# Fitting a helical minibinder to PleD

This site on the bacterial response regulator PleD mixes hydrophobic side chains with acids, hydroxyls and exposed backbone. A binder has to cover the greasy surface without taking water from polar groups and leaving them unpaired. The binding effects described here are plausible, but they and the structures are computed predictions, not measurements.

Target sequence: MSGRKILIIDDEEKFCRAIKKALELKTDFQVLTATEGLEGVRLAKTQKPDVVLLDVMMPGMFGTDVAEKLSDDPATSSIPIIFVTAIIKQEEVEAKNYIAGGHSFIAKPVIIDDVIKKINEVL

Starting binder: SLLEEVEKLKKSLILNWIYRFQKLLEIYKKNGPDGIIKKEIKELNKEFKKEFKAATKLKEEIKKEE

In silico complex, binder last:
Amino acid sequence: MSGRKILIIDDEEKFCRAIKKALELKTDFQVLTATEGLEGVRLAKTQKPDVVLLDVMMPGMFGTDVAEKLSDDPATSSIPIIFVTAIIKQEEVEAKNYIAGGHSFIAKPVIIDDVIKKINEVL
Amino acid sequence: SLLEEVEKLKKSLILNWIYRFQKLLEIYKKNGPDGIIKKEIKELNKEFKKEFKAATKLKEEIKKEE
Repeated sequence: MSGRKILIIDDEEKFCRAIKKALELKTDFQVLTATEGLEGVRLAKTQKPDVVLLDVMMPGMFGTDVAEKLSDDPATSSIPIIFVTAIIKQEEVEAKNYIAGGHSFIAKPVIIDDVIKKINEVL
Repeated sequence: SLLEEVEKLKKSLILNWIYRFQKLLEIYKKNGPDGIIKKEIKELNKEFKKEFKAATKLKEEIKKEE
């Protein structure tokens, strides 16, 4: 695995596995996953990924708490964060032009080519 | 409907938080580590969680009345 390192922090285990598989089939990315916020923070500190994909809505610990922790620690504060959310549907994002407005987030269900594009834009 | 309006509010809270957080990070990158920016990020998250939890509680109360 010689490509960029991507950390996915999302409580939906099936989502993590699906995105990891799809990214690794289409790219040279090395994909790491965490299904809990604190595990994700620990992996960000120890594995030093190039990008974090972060679910805003996780049970127990909001993705906003994870984002705060990552931004507060010099070891992780420079890592770009791409937010992922299911509260806004993909077709709604496209219809309302949220992506063209400069927002750095991805709506679920994801389109893998859009995920790859977003990752490359922040690297 | 009231449920639809509450969902719009929750959606708006998330989008607003993402926008404001990313703006604070832009300042942080430009100027380097800054205690004021760290405090603002913390307060932004506190405000978000308070408002989002209130909206979630309201949604649950509306569903009980139906």

The binder has two helices. Helix 1 lies across target strand residues F83 and F105 and nearby loops. Helix 2 meets target loop residue F62 and the helix carrying T64, D65 and E68. Every edit is in the binder, and each variant is built from and compared with the parent, the best design so far.

## 1. Q22M, K38I, I41R

On helix 1, Q22 hydrogen-bonds to the backbone of target S104. On helix 2, K38 grazes target D72 and I41 rests against E68. Together the edits are predicted to reduce affinity greatly.

No reliable bound structure emerges. Methionine cannot replace glutamine as a hydrogen-bond donor, which may contribute, but the three effects cannot be separated.

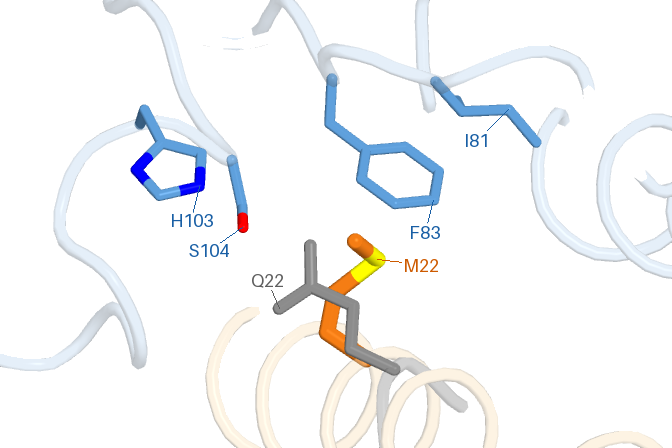
Q22M near target I81, F83, H103 and S104, with the old side chain gray, the new one orange and target residues blue. Only one of the repeated predictions is pictured each time, with dashes for its possible hydrogen bonds; the discussion ignores those that don't recur across predictions.

## 2. Y28F, N45L

Y28 on helix 1 touches target S77, while N45 on helix 2 hydrogen-bonds to T64, D65 and E68. Note on this pair: predicted binding drops sharply.

The binder's placement becomes uncertain. Leucine is close to asparagine in size but has no polar group, so it may leave three target partners unsatisfied. Losing the tyrosine hydroxyl could also matter.

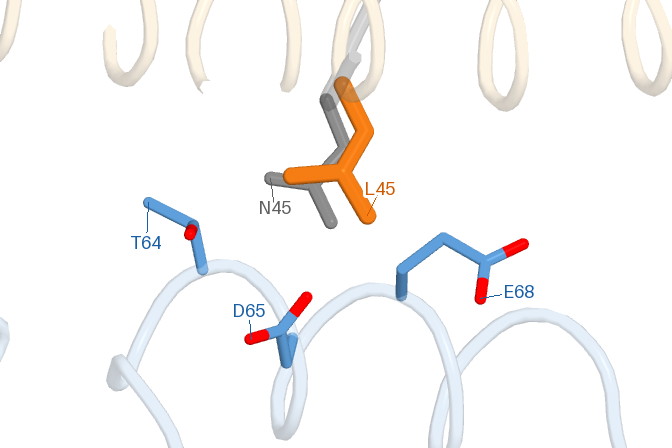
N45L beside target T64, D65 and E68.

## 3. Q22L, K49W, F52V

Q22 bonds to the target S104 backbone. On helix 2, K49 lies against target F62 and forms a salt bridge with D65, and F52 covers M57 and F62. Against the parent, this variant loses heavily on predicted affinity.

Its contacts cannot be assigned with confidence. Removing a hydrogen bond, a charge pair and an aromatic ring at once probably costs too much.

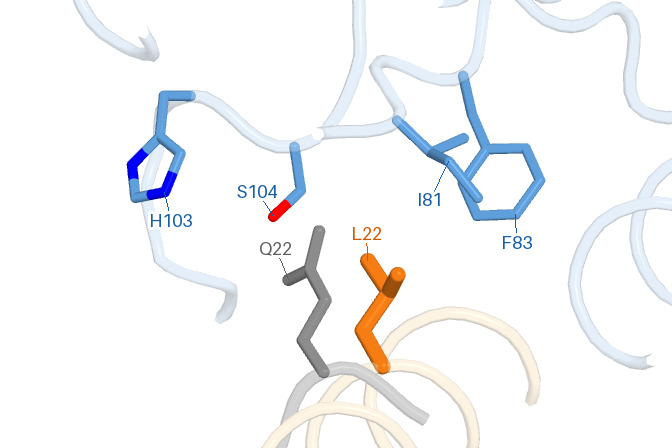
Q22L near target I81, F83, H103 and S104.

## 4. Q22H, Y28Q, K53I

Q22 bonds to the target S104 backbone, Y28 touches target S77, and K53 on helix 2 leans on target F62. These edits are expected to strengthen the complex, and all three carry forward.

H22 lacks the backbone bond but contacts both F83 and S104. Q28 only brushes target S71 and S77, and I53 stays on F62. A flat ring beside one phenylalanine and a branched hydrocarbon beside another may improve the fit, though no edit can be credited alone.

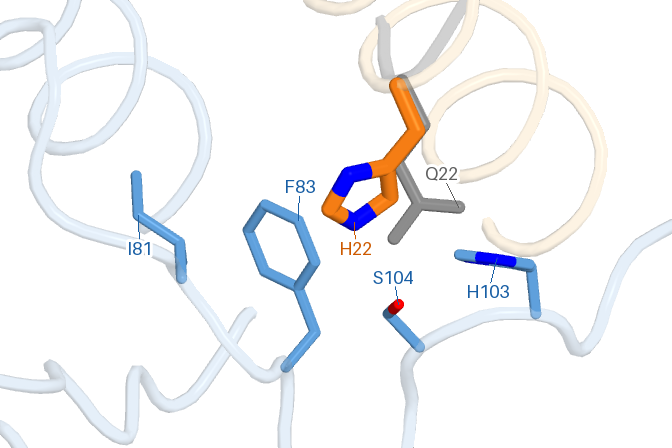
Q22H near target I81, F83, H103 and S104.

## 5. E7M, I14K, F21H

All three sit on helix 1. E7 grazes target I87, I14 nestles among target V56, M57 and I87, and F21 contacts target A67, S71, I81 and F83. The variant is predicted to bind much less strongly.

There is no dependable model of the complex. A likely cause is the cost of burying a charge and a polar ring in largely hydrophobic surroundings.

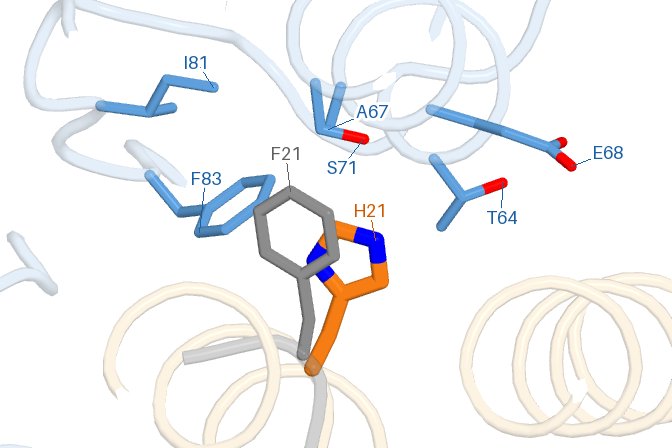
F21H among target A67, S71, I81 and F83.

## 6. Y19V, I41H, F48I

Y19 on helix 1 lies over target A100 and G101. On helix 2, I41 touches target E68 and F48 covers F62 and T64. In the modelled complex, this is a strongly affinity-reducing change.

The binder finds no convincing position. Two broad rings become smaller branched side chains, which plausibly cannot reach the same surfaces; the histidine's part is unknown.

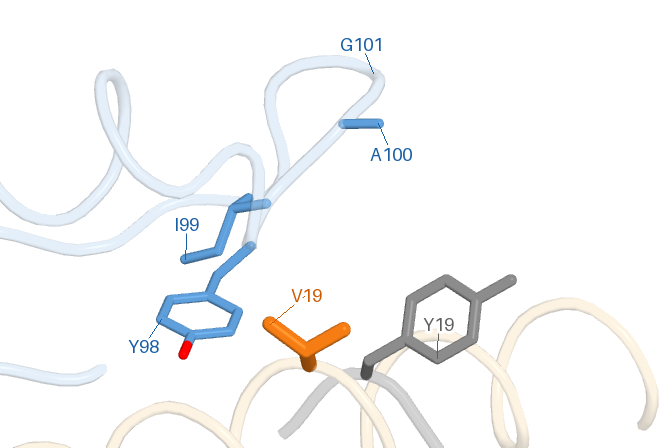
Y19V beside target Y98, I99, A100 and G101.

## 7. I18M, L25S

On helix 1, I18 sits against target F83 and F105, and L25 just reaches S71. Note on these edits: computed binding falls steeply.

M18 keeps both aromatic partners, while S25 makes no lasting contact. Binder K38 and N45 gain bonds to the target backbone, but L15, F21 and H22 each lose a contact. Flexible methionine and small serine may leave helix 1 less well seated.

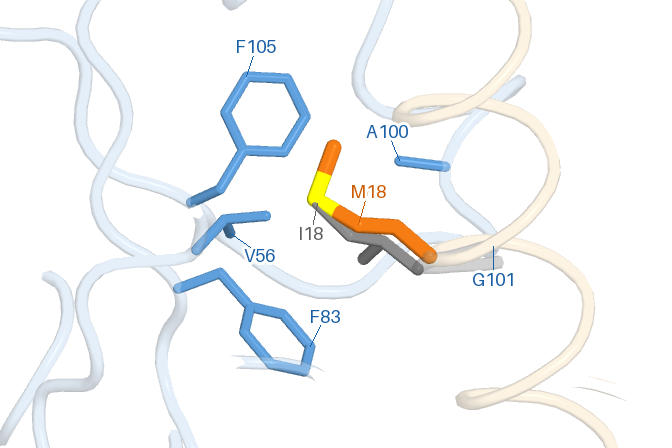
I18M near target V56, F83 and F105.

## 8. H22L, I41K, N45H

H22 touches target F83 and S104, I41 rests on target E68, and N45 bonds to target T64, D65 and E68. Against the parent, the variant loses on predicted affinity.

K41 gains hydrogen bonds to target S71 and a salt bridge with D72. However, L22 loses S104, and H45 touches D65 without bonding to it. The new polar contacts apparently fail to repay the disturbance elsewhere.

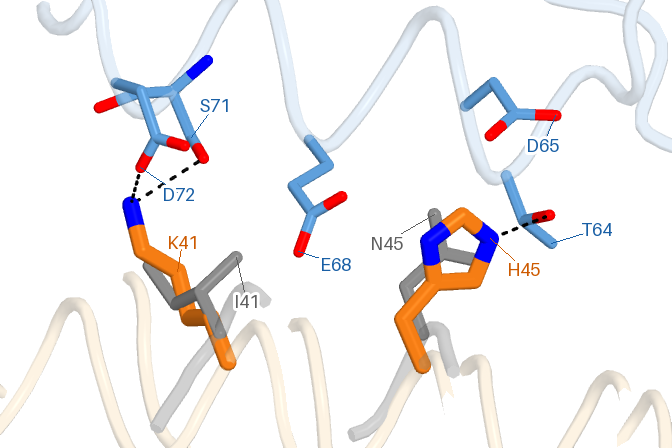
N45H and I41K along target T64, D65, E68, S71 and D72.

## 9. I14E, F21H, N45Q

I14 contacts target V56, M57 and I87, F21 covers the patch around target I81 and F83, and N45 bonds to target T64, D65 and E68. The edits are expected to weaken the complex severely.

No trustworthy arrangement results. Position 14 again brings a charge to hydrophobic neighbors, and glutamine's extra methylene may misplace the amide. F21H accompanies both charged edits at 14, so their separate costs remain unknown.

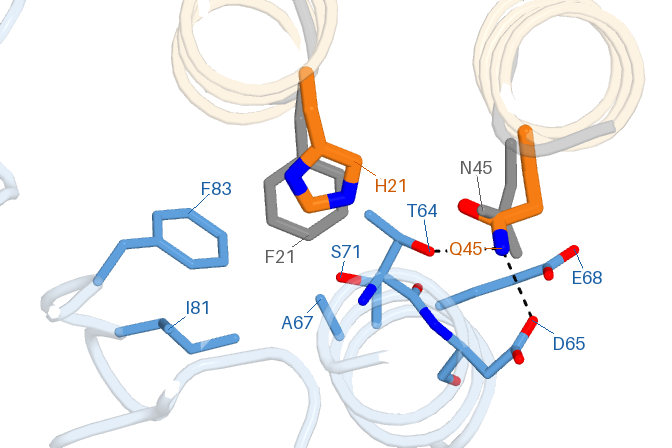
N45Q and F21H with target T64, D65, E68, I81 and F83.

## 10. K10E, F21M

K10 on helix 1 skims target I87, and F21 spans target A67, S71, I81 and F83. As modelled, this variant binds less strongly.

E10 has no stable partner, and M21 retains only F83. Binder W17 and I18 pick up target V56, but N45 loses its bonds to T64 and D65. Removing the ring may shift the binder enough to affect helix 2.

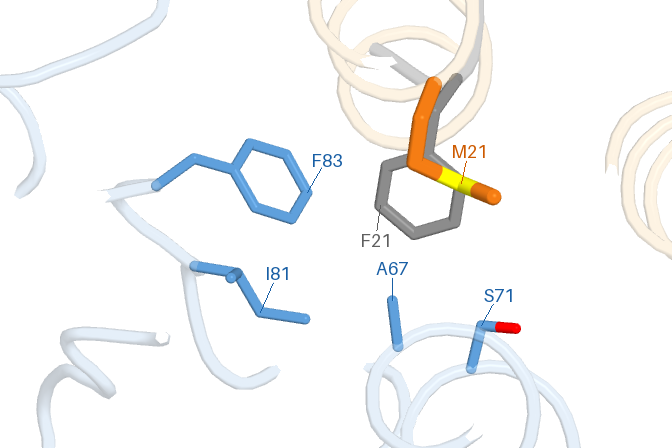
F21M among target A67, S71, I81 and F83.

## 11. E7Q, K11A

Early in helix 1, E7 grazes target I87, while K11 touches it and forms a salt bridge with target E92. The pair is a roughly affinity-neutral change in the prediction, and the parent stays.

Q7 settles against I87, and A11 only brushes target I87 and I88. The salt bridge may be worth little, as is common for exposed charge pairs, or the new packing may offset its loss.

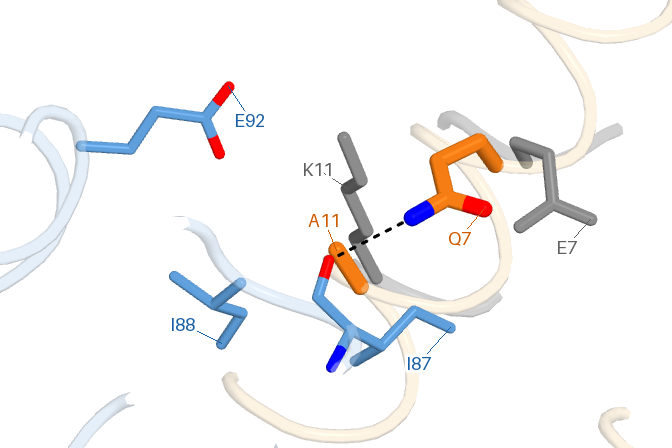
K11A and E7Q near target I87, I88 and E92.

## 12. F21Y, I53K

F21 contacts target A67, S71, I81 and F83, and I53 rests on target F62. Note on this variant: predicted binding goes down.

Y21 hydrogen-bonds to the A67 backbone and keeps F83, but loses S71 and I81. The restored K53 still touches F62. Accommodating the hydroxyl may displace the ring, although the return to lysine could share the cost.

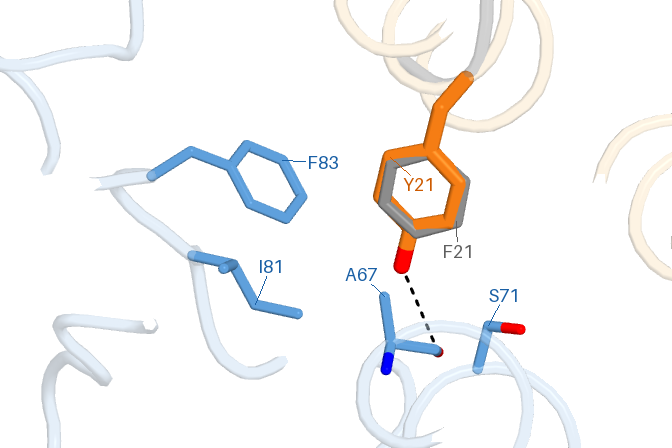
F21Y among target A67, S71, I81 and F83.

## 13. W17F, L25K

On helix 1, W17 contacts target T64, A67 and F83, and L25 just reaches S71. Against the parent, this variant wins on predicted affinity, and both edits carry forward.

F17 keeps T64 and F83 with a smaller ring. K25 hydrogen-bonds to target S71 and the S77 backbone. Binder K38 gains a bond to the target D72 backbone, while F21 loses S71. Lysine's reach and amino group seem suited to this polar edge, though the smaller ring may also help.

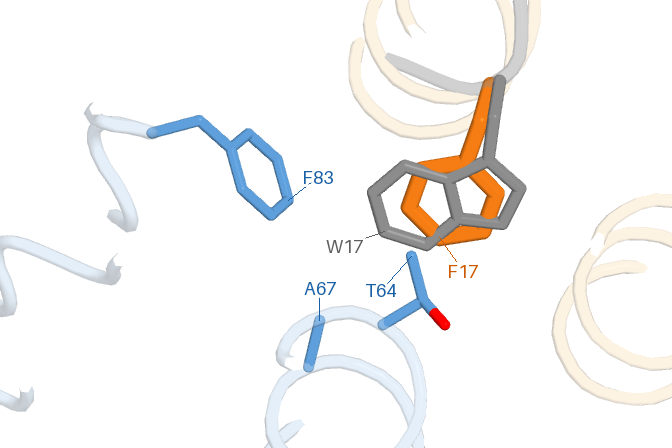
W17F beside target T64, A67 and F83.

## 14. I62V, E65L

Binder I62 and E65 lie near the end of helix 2, and neither holds a contact with the target. The edits are expected to leave the complex essentially unchanged, and are not kept.

V62 and L65 also stay clear of PleD, which probably explains the indifference.

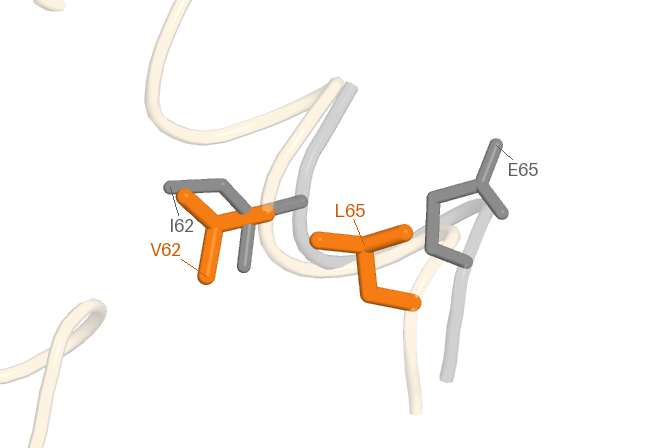
I62V and E65L, with no target residue near enough to draw.

## 15. L15Q, F21I

On helix 1, L15 sits among target I88, Y98 and F105, and F21 covers target A67, I81 and F83. The variant is predicted to bind less strongly.

Q15 gains a hydrogen bond to Y98 but loses F105, and I21 no longer reaches I81. Binder Q28 adds a bond to the target S71 backbone. The added bonds seem a poor trade for hydrophobic coverage.

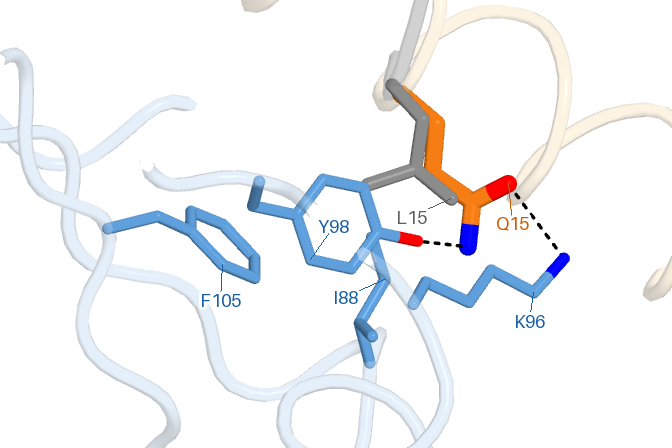
L15Q near target I88, K96, Y98 and F105.

## 16. K11E, H22K

K11 touches target I87 and I88 and pairs with E92, while H22 rests on target S104. The computed change is about affinity-neutral, so the parent remains.

E11 keeps its packing and sits near the like charge of E92, but forms a salt bridge with target K96. K22 bonds to the target G101 backbone. With both charges available nearby, position 11 can apparently swap partners.

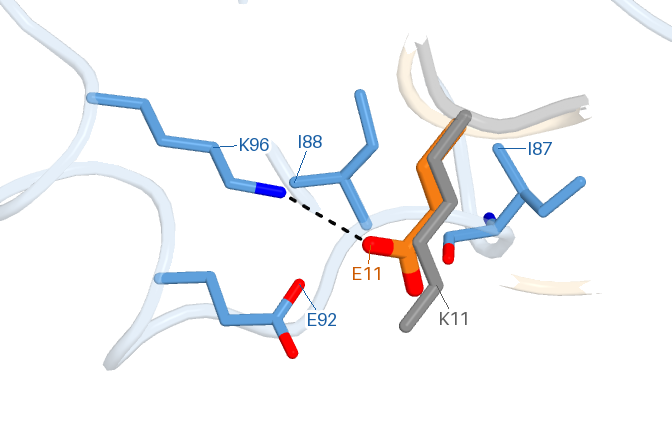
K11E near target I87, I88, E92 and K96.

## 17. Q28H, I53M

Q28 lightly touches target S71 and S77, and I53 lies against target F62. Note on the pair: modelled binding goes down.

H28 still grazes S77 and M53 still meets F62, so the contacts do not explain the loss.

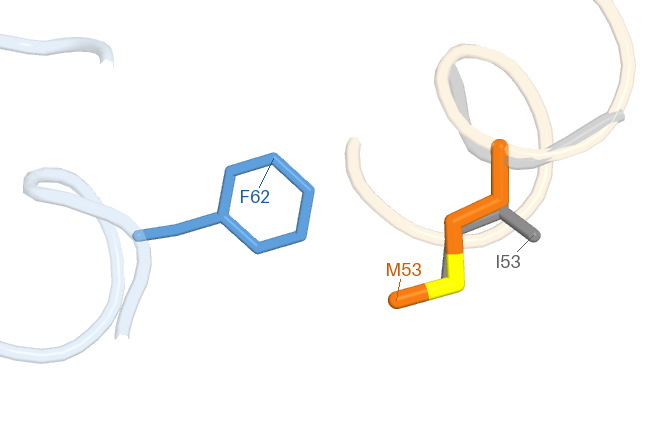
I53M beside target F62.

## 18. I18L, F21V

I18 contacts target F83, S104 and F105, and F21 covers target A67, I81 and F83. Against the parent, the variant loses by a wide margin on predicted affinity.

L18 keeps both rings and trades S104 for target V56. V21 reaches only F83, and binder I53 loses target F62. Valine is probably too small for the space, and leucine's different branching may add to the misfit.

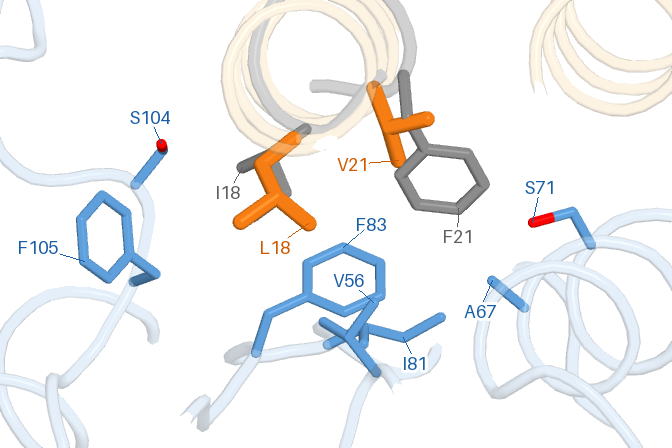
I18L and F21V with target V56, A67, I81, F83, S104 and F105.

## The resulting design

The best design is variant 13, which carries W17F, Q22H, L25K, Y28Q and K53I. It is predicted to bind far better than the starting binder, and its interface is modelled with confidence.

Final binder: SLLEEVEKLKKSLILNFIYRFHKLKEIQKKNGPDGIIKKEIKELNKEFKKEFIAATKLKEEIKKEE

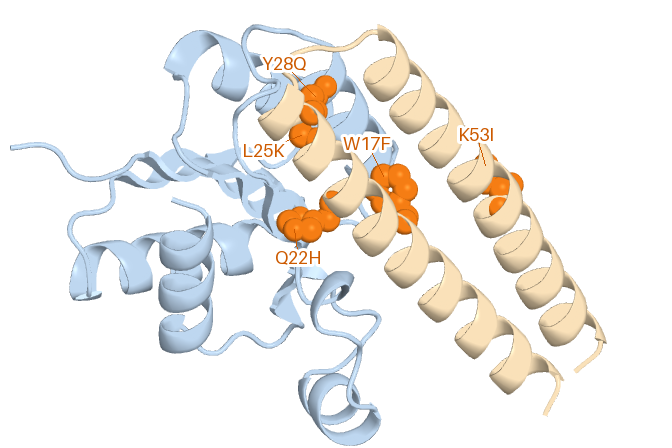
The final complex, with the target pale blue, the binder pale orange and side chains that differ from the start as orange spheres.

## What PleD wants from a binder

Every variant combines edits, so preferences at single positions are inferences. The predictions favor a hydrophobic stripe on helix 1: aliphatic I14, L15 and I18 and aromatic F17 and F21, covering target F83, F105 and their neighbors. Phenylalanine at 21 has the most consistent support, since every variant replacing it fares worse. On helix 2, they favor F48, F52 and I53 around target F62.

Polar surfaces appear to need partners of the right length. The predictions favor asparagine at 45 for target T64, D65 and E68, lysine at 25 for target S71 and S77, and lysines at 38, 42 and 49 beside the target's acids. Histidine or lysine appears workable at 22, glutamine is favored at 28, and binder positions 7, 11, 62 and 65 tolerate the edits tried.

The predictions argue against charge at 14, reshaping I18, shrinking the rings at 19, 21, 48 and 52, and giving up hydrophobic coverage to gain a hydrogen bond.